User: The target is the HTH-type transcriptional regulator / antitoxin HigA.

Target sequence: MKQKKSFLLETPSFEKEYEVIMEKIDVLMKKGSGNLSKADAKELQALVNIAHNYEEKNYSLPMPKTLEGIIELKMFEMKLNQKEMAELLEVTASKLSQILNRKREPDLDFIRNMYKKLHIDPKFIMEHI

Starting minibinder sequence: MLTLEELAEQARRLIERYGGPDNDASGRQAILGKLRSILVEAMVQDSSSPETREIWDIYEAAR

The two are predicted to dock like this:
């Protein structure tokens, strides 16, 4: 099968292209707080999105060691705040906050929703409760 | 969608959970990439805010 890099013009598919993207990001970020025009900000955001796609494929965080860590990573990935995640997991914002700050243990209903709504592997959940 | 305060909280939590010395090079690059995404979102919302400055400082310390 031919390696189909195809036109990965929308995302970097090679390390060299990623390095060029990162140089452009560095230039825009060095303009610093307060000096970023609307056009520069739009370009910066587009470049960072492209770089993010490469980073997600090529670099990995170690697996979080706690259930609250996994939930926080999911919140980052899904771009949800605590209120929105609480709604998804069918708990109050207060209950979610207590669990994330280790003030409260997750109960079985919460764990079921971690599996059903966030698709967290039940084996991982059982190993770290 | 997230507020500046929520973005700063994400950056702080990310470093709290992953900023230790135990990360390998791949993990460190993943953290930097996630922090950069948070920082740029904050810069787009308000490049001068105290929250944006805090996120910037977190990113630079991790870099």
């Amino acid at each position: 099968m031919k390696q189909k890099k195809s036109f990965l013009l929308e995302t970097p598919s090679f390390e060299k292209e990623y390095e060029v993207i990162m140089e452009k990001i560095d230039v825009l970020m060095k303009k610093g707080s307060g000096n970023l025009s609307k056009a520069d900000a739009k370009e910066l955001q587009a470049l960072v999105n492209i770089a993010h796609n490469y980073e997600e494929k090529n670099y990995s965080l170690p697996m979080p060691k706690t259930l609250e860590g996994i939930i926080e990573l999911k919140m980052f990935e899904m771009k949800l705040n605590q209120k929105e995640m609480a709604e998804l997991l069918e708990v109050t914002a207060s209950k979610l906050s207590q669990i994330l700050n280790r003030k409260r243990e997750p109960d079985l209903d919460f764990i079921r929703n971690m599996y059903k709504k966030l698709h967290i592997d039940p084996k991982f959940i059982m190993e770290h409760i | 969608m997230l507020t500046l305060e929520e973005l700063a909280e994400q950056a702080r939590r990310l470093i709290e959970r992953y900023g230790g010395p135990d990360n390998d090079a791949s993990g460190r690059q993943a953290i930097l990439g996630k922090l950069r995404s948070i920082l740029v979102e904050a810069m787009v919302q308000d490049s001068s805010s105290p929250e944006t400055r805090e996120i910037w400082d977190i990113y630079e310390a991790a870099r």

All structures here are computed, and every effect on binding is judged from those models rather than measured.

If we change the binder from A to Q at position 30, do we lose affinity?

Advisor: No, predicted affinity is kept. In helix 2, A30 rests against target Y59, S60 and L61. Glutamine retains these contacts and hydrogen-bonds to the Y59 backbone, but some packing elsewhere is lost. The site has room for more than alanine, with no clear benefit, so the starting design remains the parent.

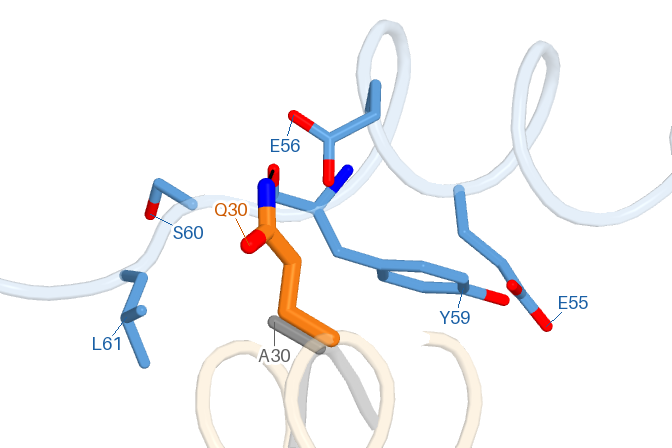
A to Q at position 30, with the old side chain gray, the new one orange, and target residues including Y59, S60 and L61 blue. Dashes in these pictures mark polar contacts in a single prediction; the discussion ignores those that don't recur across predictions.

User: With M to A at position 43, does the binder become less sticky?

Advisor: No, it is predicted to become much stickier. This helix 2 residue only grazes the target either way. Elsewhere, binder W56 gains packing against target G32 and S33, and binder S47 shifts its hydrogen bonding from the backbone of target G34 to that of L36. Removing methionine may let this region settle closer. This candidate becomes the parent.

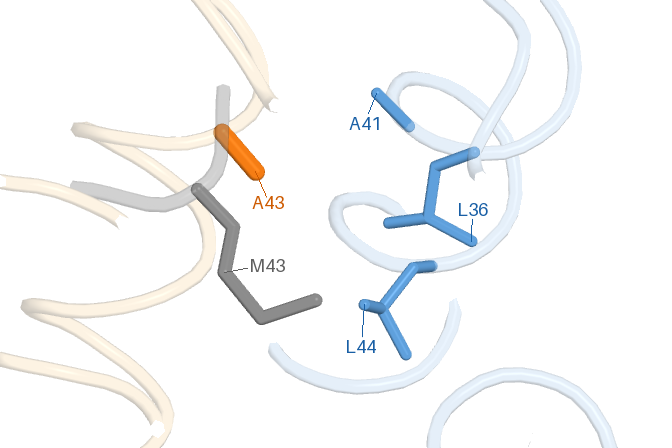
M to A at position 43, with target L36, A41 and L44.

User: Indicate whether G to K at position 33, together with W to V at position 56, raises, lowers or preserves binding.

Advisor: The pair lowers predicted binding sharply. In helix 3, W56 spans target M29, G32, S33 and L36, whereas valine reaches only S33. In helix 2, K33 gains contact with target E55, but neighboring K34 loses its salt bridge to target E56. Losing the broad ring is a plausible cause, though the two effects are not separated.

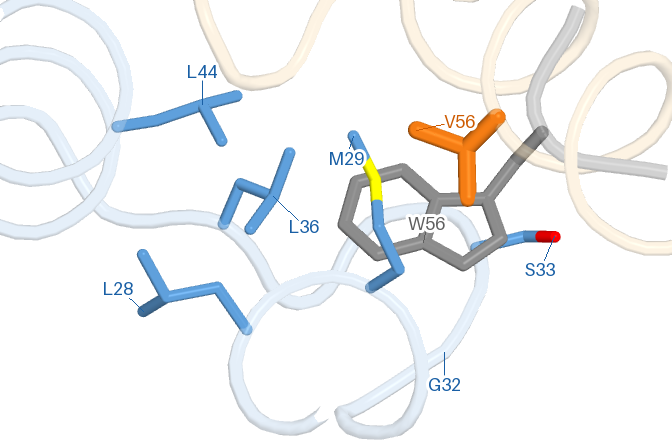
W to V at position 56, with target M29, G32, S33 and L36.

User: If we mutate V to A at position 40, does affinity fall?

Advisor: No, it holds in the model. Alanine meets the same target residues as valine, L44, Q45 and V48, so a methyl group seems sufficient at this point on helix 2. The parent keeps valine.

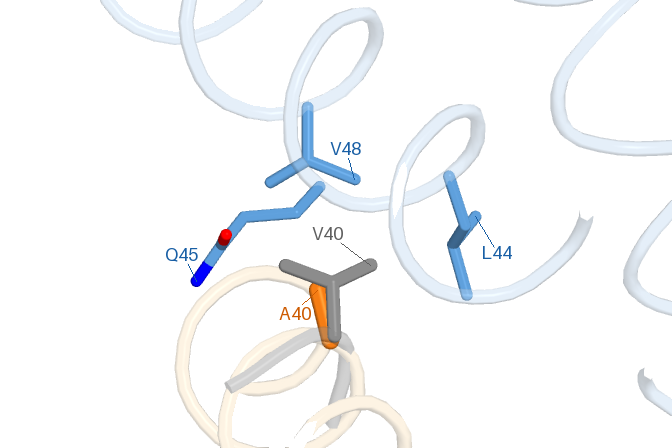
V to A at position 40, with target L44, Q45 and V48.

User: Is the binder less sticky with R to F at position 36?

Advisor: Yes, it is predicted to be far less sticky. From helix 2, R36 lies against target M22 and V48 and forms a salt bridge with E55. Phenylalanine cannot supply that charge, but the model does not place it reliably, so its contacts are unknown.

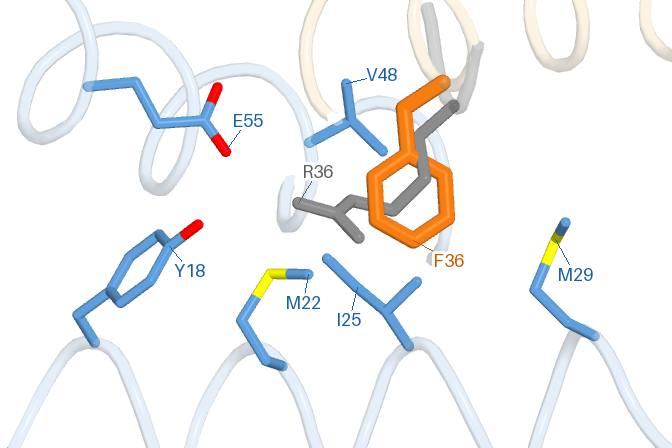
R to F at position 36, with target M22, V48 and E55.

User: Does V to K at position 40 raise, lower or preserve binding?

Advisor: It preserves predicted binding. Lysine's long hydrocarbon stem can stand in for valine against target L44, Q45 and V48, and it adds a hydrogen bond to N49. That brings no clear advantage, so the parent stands.

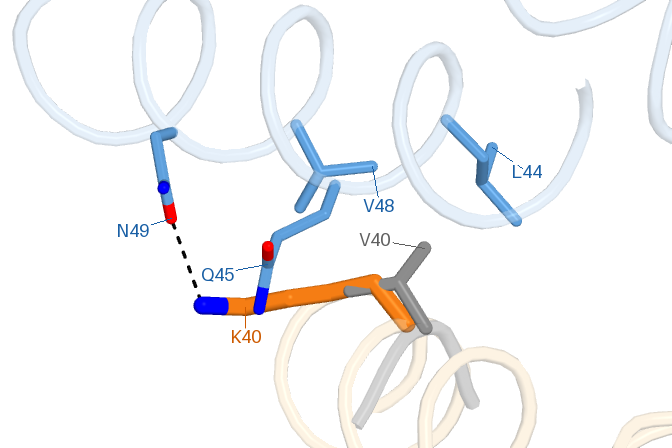
V to K at position 40, with target L44, Q45, V48 and N49.

User: If we change R to E at position 63, do we lose affinity?

Advisor: No, computed affinity is about the same, even though a salt bridge to target D26 gives way to two nearby negative charges. As the binder's last residue, it may be too mobile for that pairing to matter much. The mutation is not carried forward.

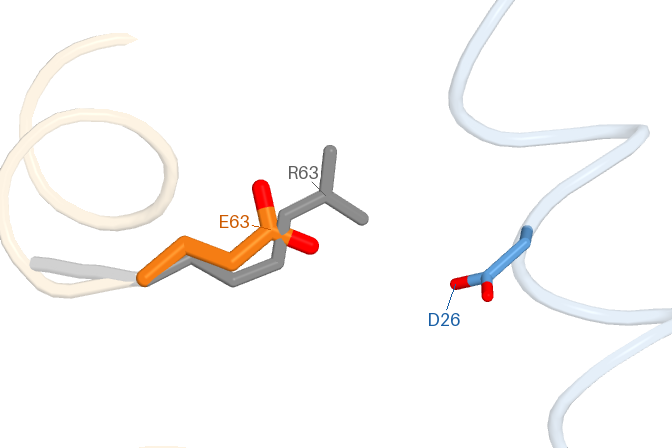
R to E at position 63, with target D26.

User: With A to L at position 43 and R to V at position 63, is the binder less sticky?

Advisor: No, it is modelled as about equally sticky, and the parent is unchanged. Leucine packs against target L36, while binder S47 loses its hydrogen bond to that residue's backbone. Valine gives up the bridge to target D26. Leucine's apparent fit suggests that small size alone does not explain alanine's advantage over methionine.

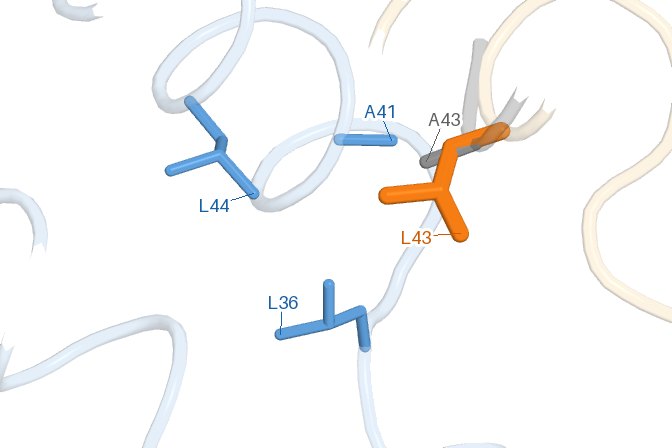
A to L at position 43, with target L36, A41 and L44.

User: Indicate how binding responds to I to W at position 31 plus R to M at position 36.

Advisor: Predicted binding drops steeply. Tryptophan only brushes target L61, which isoleucine packs against. Methionine keeps arginine's contacts with target M22 and V48 but loses the E55 salt bridge. Alongside the phenylalanine candidate, this suggests that the charge matters, although tryptophan may share the blame.

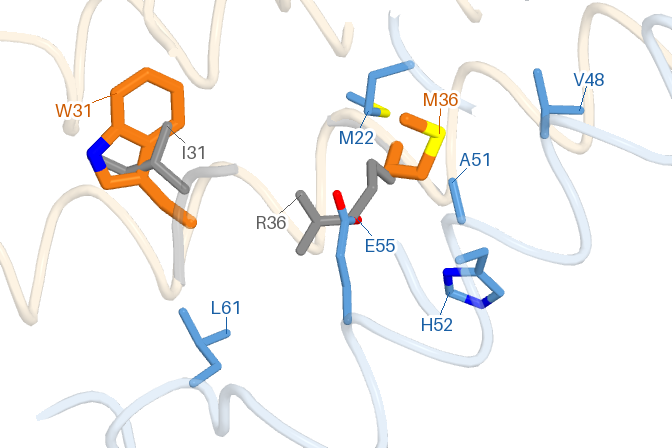
R to M at position 36 and I to W at position 31, with the old binder overlaid on the new pose and target M22, V48, E55 and L61.

User: If we mutate T to R at position 52 and R to K at position 53, do we lose affinity?

Advisor: Yes, predicted affinity falls. Both original helix 3 residues just skim target S33. R52 gains a hydrogen bond to the backbone of target G32, K53 makes no lasting contact, and binder W56 loses touch with target L36. Disturbing the tryptophan may outweigh the new bond, but neither mutation can be singled out.

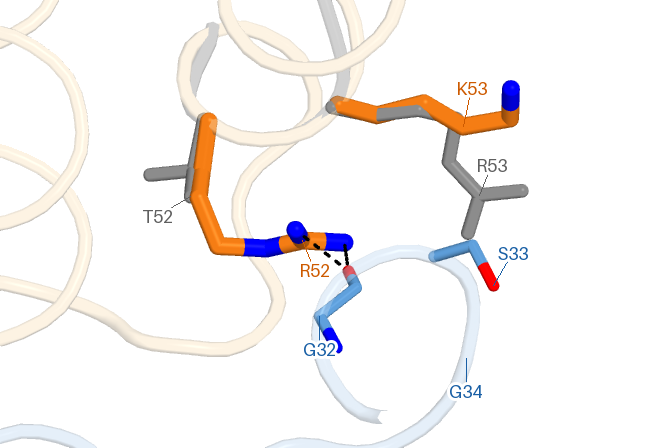
T to R at position 52 and R to K at position 53, with target G32, S33 and G34.

User: Does K to L at position 34 make the binder less sticky?

Advisor: No, predicted stickiness is about equal. This helix 2 position keeps target L61 but loses the E56 salt bridge and the F76 contact. Gains in helix 1 may compensate: binder R13 meets target F76, and binder Q10 bonds to the backbone of target M75. The parent stays as it is.

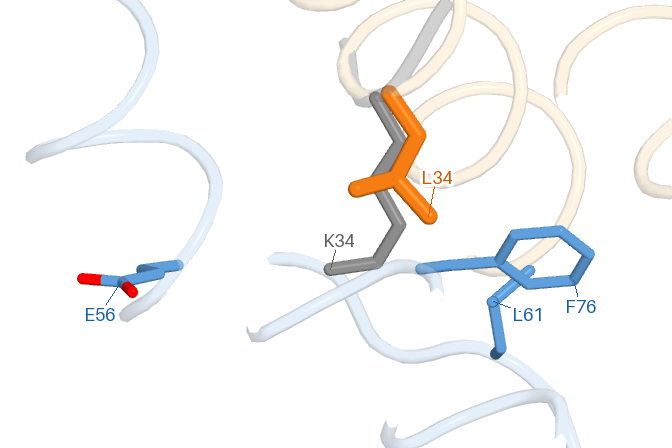
K to L at position 34, with target E56, L61 and F76.

User: Does W to N at position 56 raise, lower or preserve binding?

Advisor: It greatly lowers predicted binding. Small, polar asparagine finds no stable contact where tryptophan covers target M29, G32, S33 and L36. As the only mutation here, it supports the idea that this patch needs a broad, largely nonpolar partner.

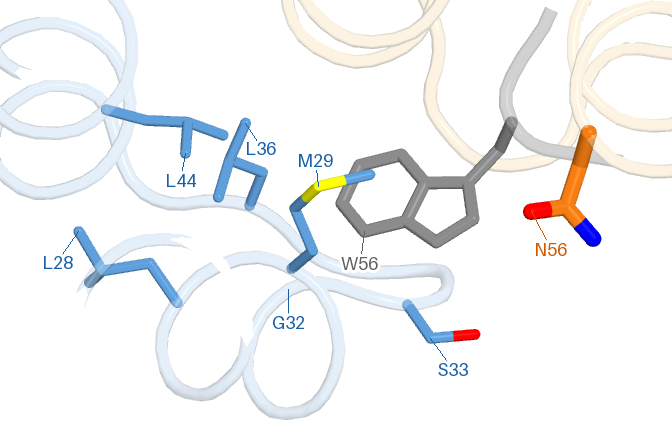
W to N at position 56, with target M29, G32, S33 and L36.

User: If we change R to H at position 53 and R to K at position 63, does affinity drop?

Advisor: No, it is expected to hold. Histidine turns a glancing contact with target S33 into packing and a hydrogen bond, while lysine hardly reaches target D26, arginine's salt-bridge partner. The effects may be small or may cancel, and neither mutation is adopted.

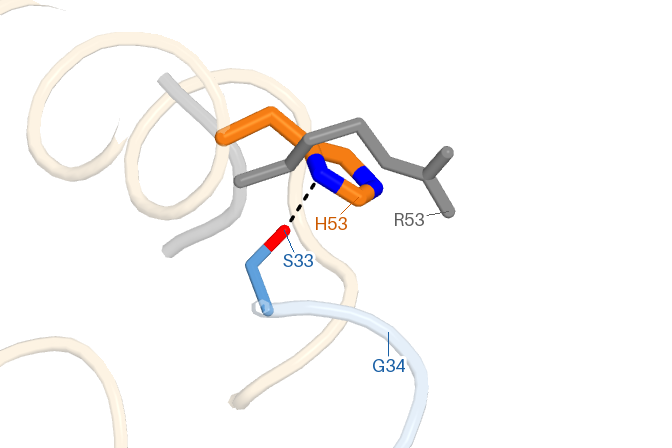
R to H at position 53, with target S33 and G34.

User: With K to L at position 34 and E to D at position 41, does the binder become less sticky?

Advisor: No, it is predicted to be stickier. In the parent's helix 2, E41 scarcely meets target Q45 and K79; the shorter aspartate hydrogen-bonds to the first and forms a salt bridge with the second. Binder L34 again keeps only target L61, while binder R13 and L14 replace I38 against target F76. Since the leucine alone is neutral, aspartate probably makes the difference, at least in this pairing. Both mutations enter the parent.

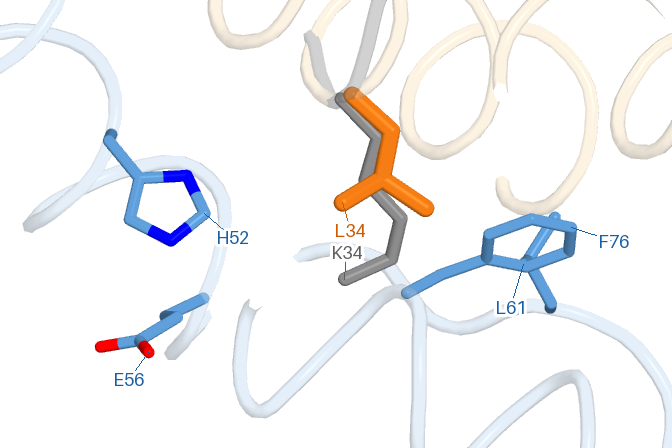
K to L at position 34, with target H52, E56, L61 and F76.

User: Indicate whether A to H at position 30 raises, lowers or preserves binding.

Advisor: It preserves modelled binding. Histidine keeps target Y59 and trades alanine's packing against S60 and L61 for a P62 contact and a hydrogen bond to the S60 backbone. Like glutamine, it fits without helping, so alanine stays.

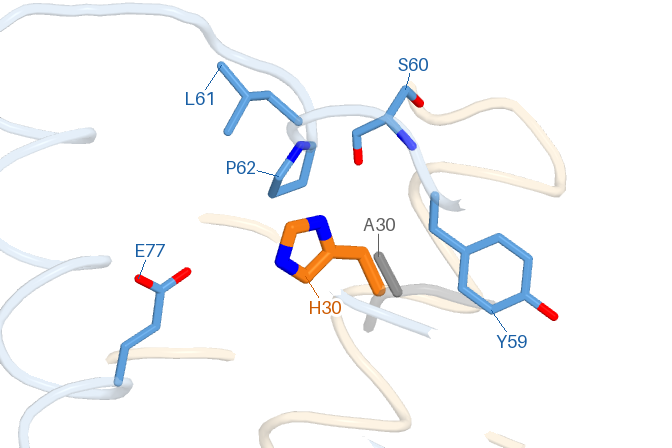
A to H at position 30, with target Y59, S60, L61 and P62.

User: If we mutate Q to K at position 29 and S to F at position 48, do we lose affinity?

Advisor: Yes, predicted affinity falls a long way. In helix 2, lysine lies against target Y59 as glutamine does. In the following loop, serine only grazes target G34, whereas phenylalanine presses against S33, L36 and A41. Meanwhile, binder S37 loses its bond to target K79, and binder L39 leaves target M29. The ring may shift how the binder sits, but either mutation could be responsible.

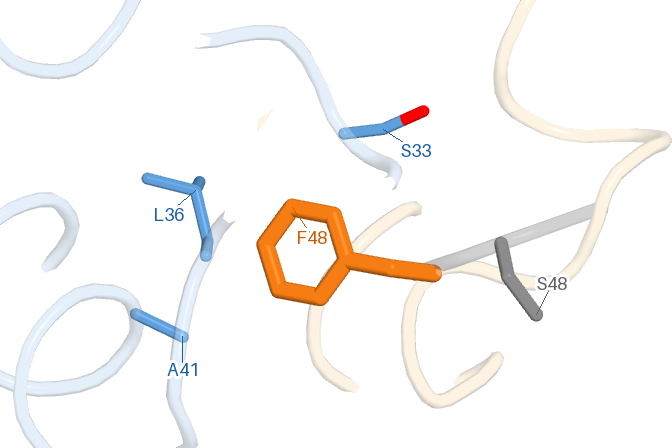
S to F at position 48, with the old binder overlaid on the new pose and target S33, L36 and A41.

User: Is the binder less sticky with I to L at position 31?

Advisor: No, it is stickier in the prediction. This helix 2 leucine touches target L61 less than isoleucine does, while binder Q10 gains a hydrogen bond to the backbone of target M75. These contacts do not clearly explain the gain. The candidate becomes the parent.

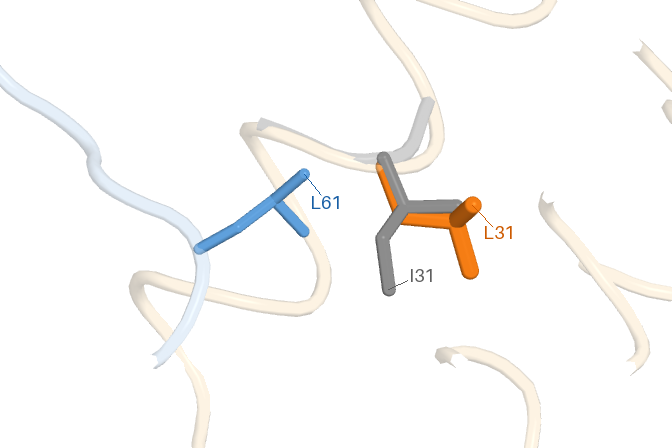
I to L at position 31, with target L61.

User: Which candidate is best overall?

Advisor: That last one, which is predicted to bind far better than the start. It carries I to L at position 31, K to L at position 34, E to D at position 41 and M to A at position 43.

Final sequence: MLTLEELAEQARRLIERYGGPDNDASGRQALLGLLRSILVDAAVQDSSSPETREIWDIYEAAR

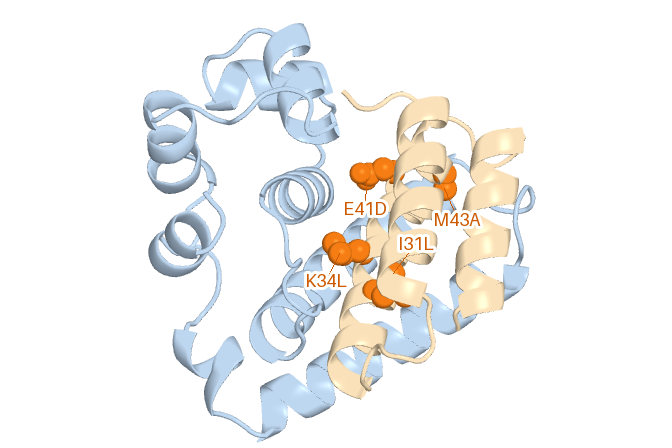
The final complex, with the target pale blue, the binder pale orange and side chains that differ from the start as orange spheres.

User: What does this target want from a binder?

Advisor: The predictions favor a broad aromatic side chain at binder position 56, covering target M29 and the G32 to L36 loop, and arginine at 36, combining nonpolar packing with a salt bridge to target E55. They also favor aspartate at 41 facing target Q45 and K79, paired with leucine at 34, along with leucine at 31 and alanine over methionine at 43. In helix 1, binder Q10, R13 and L14 gather around target F76, and binder R13 and R17 pair with target E72, though no candidate tests these positions.

Binder positions 30, 40 and 63 tolerate the replacements tried, and extra hydrogen bonds at 30 and 40 bring no clear predicted gain. The models argue against shrinking binder W56 or removing the charge of R36. Less certainly, since each comes with a second mutation, they also disfavor bulky aromatics at 31 and 48 and arginine at 52.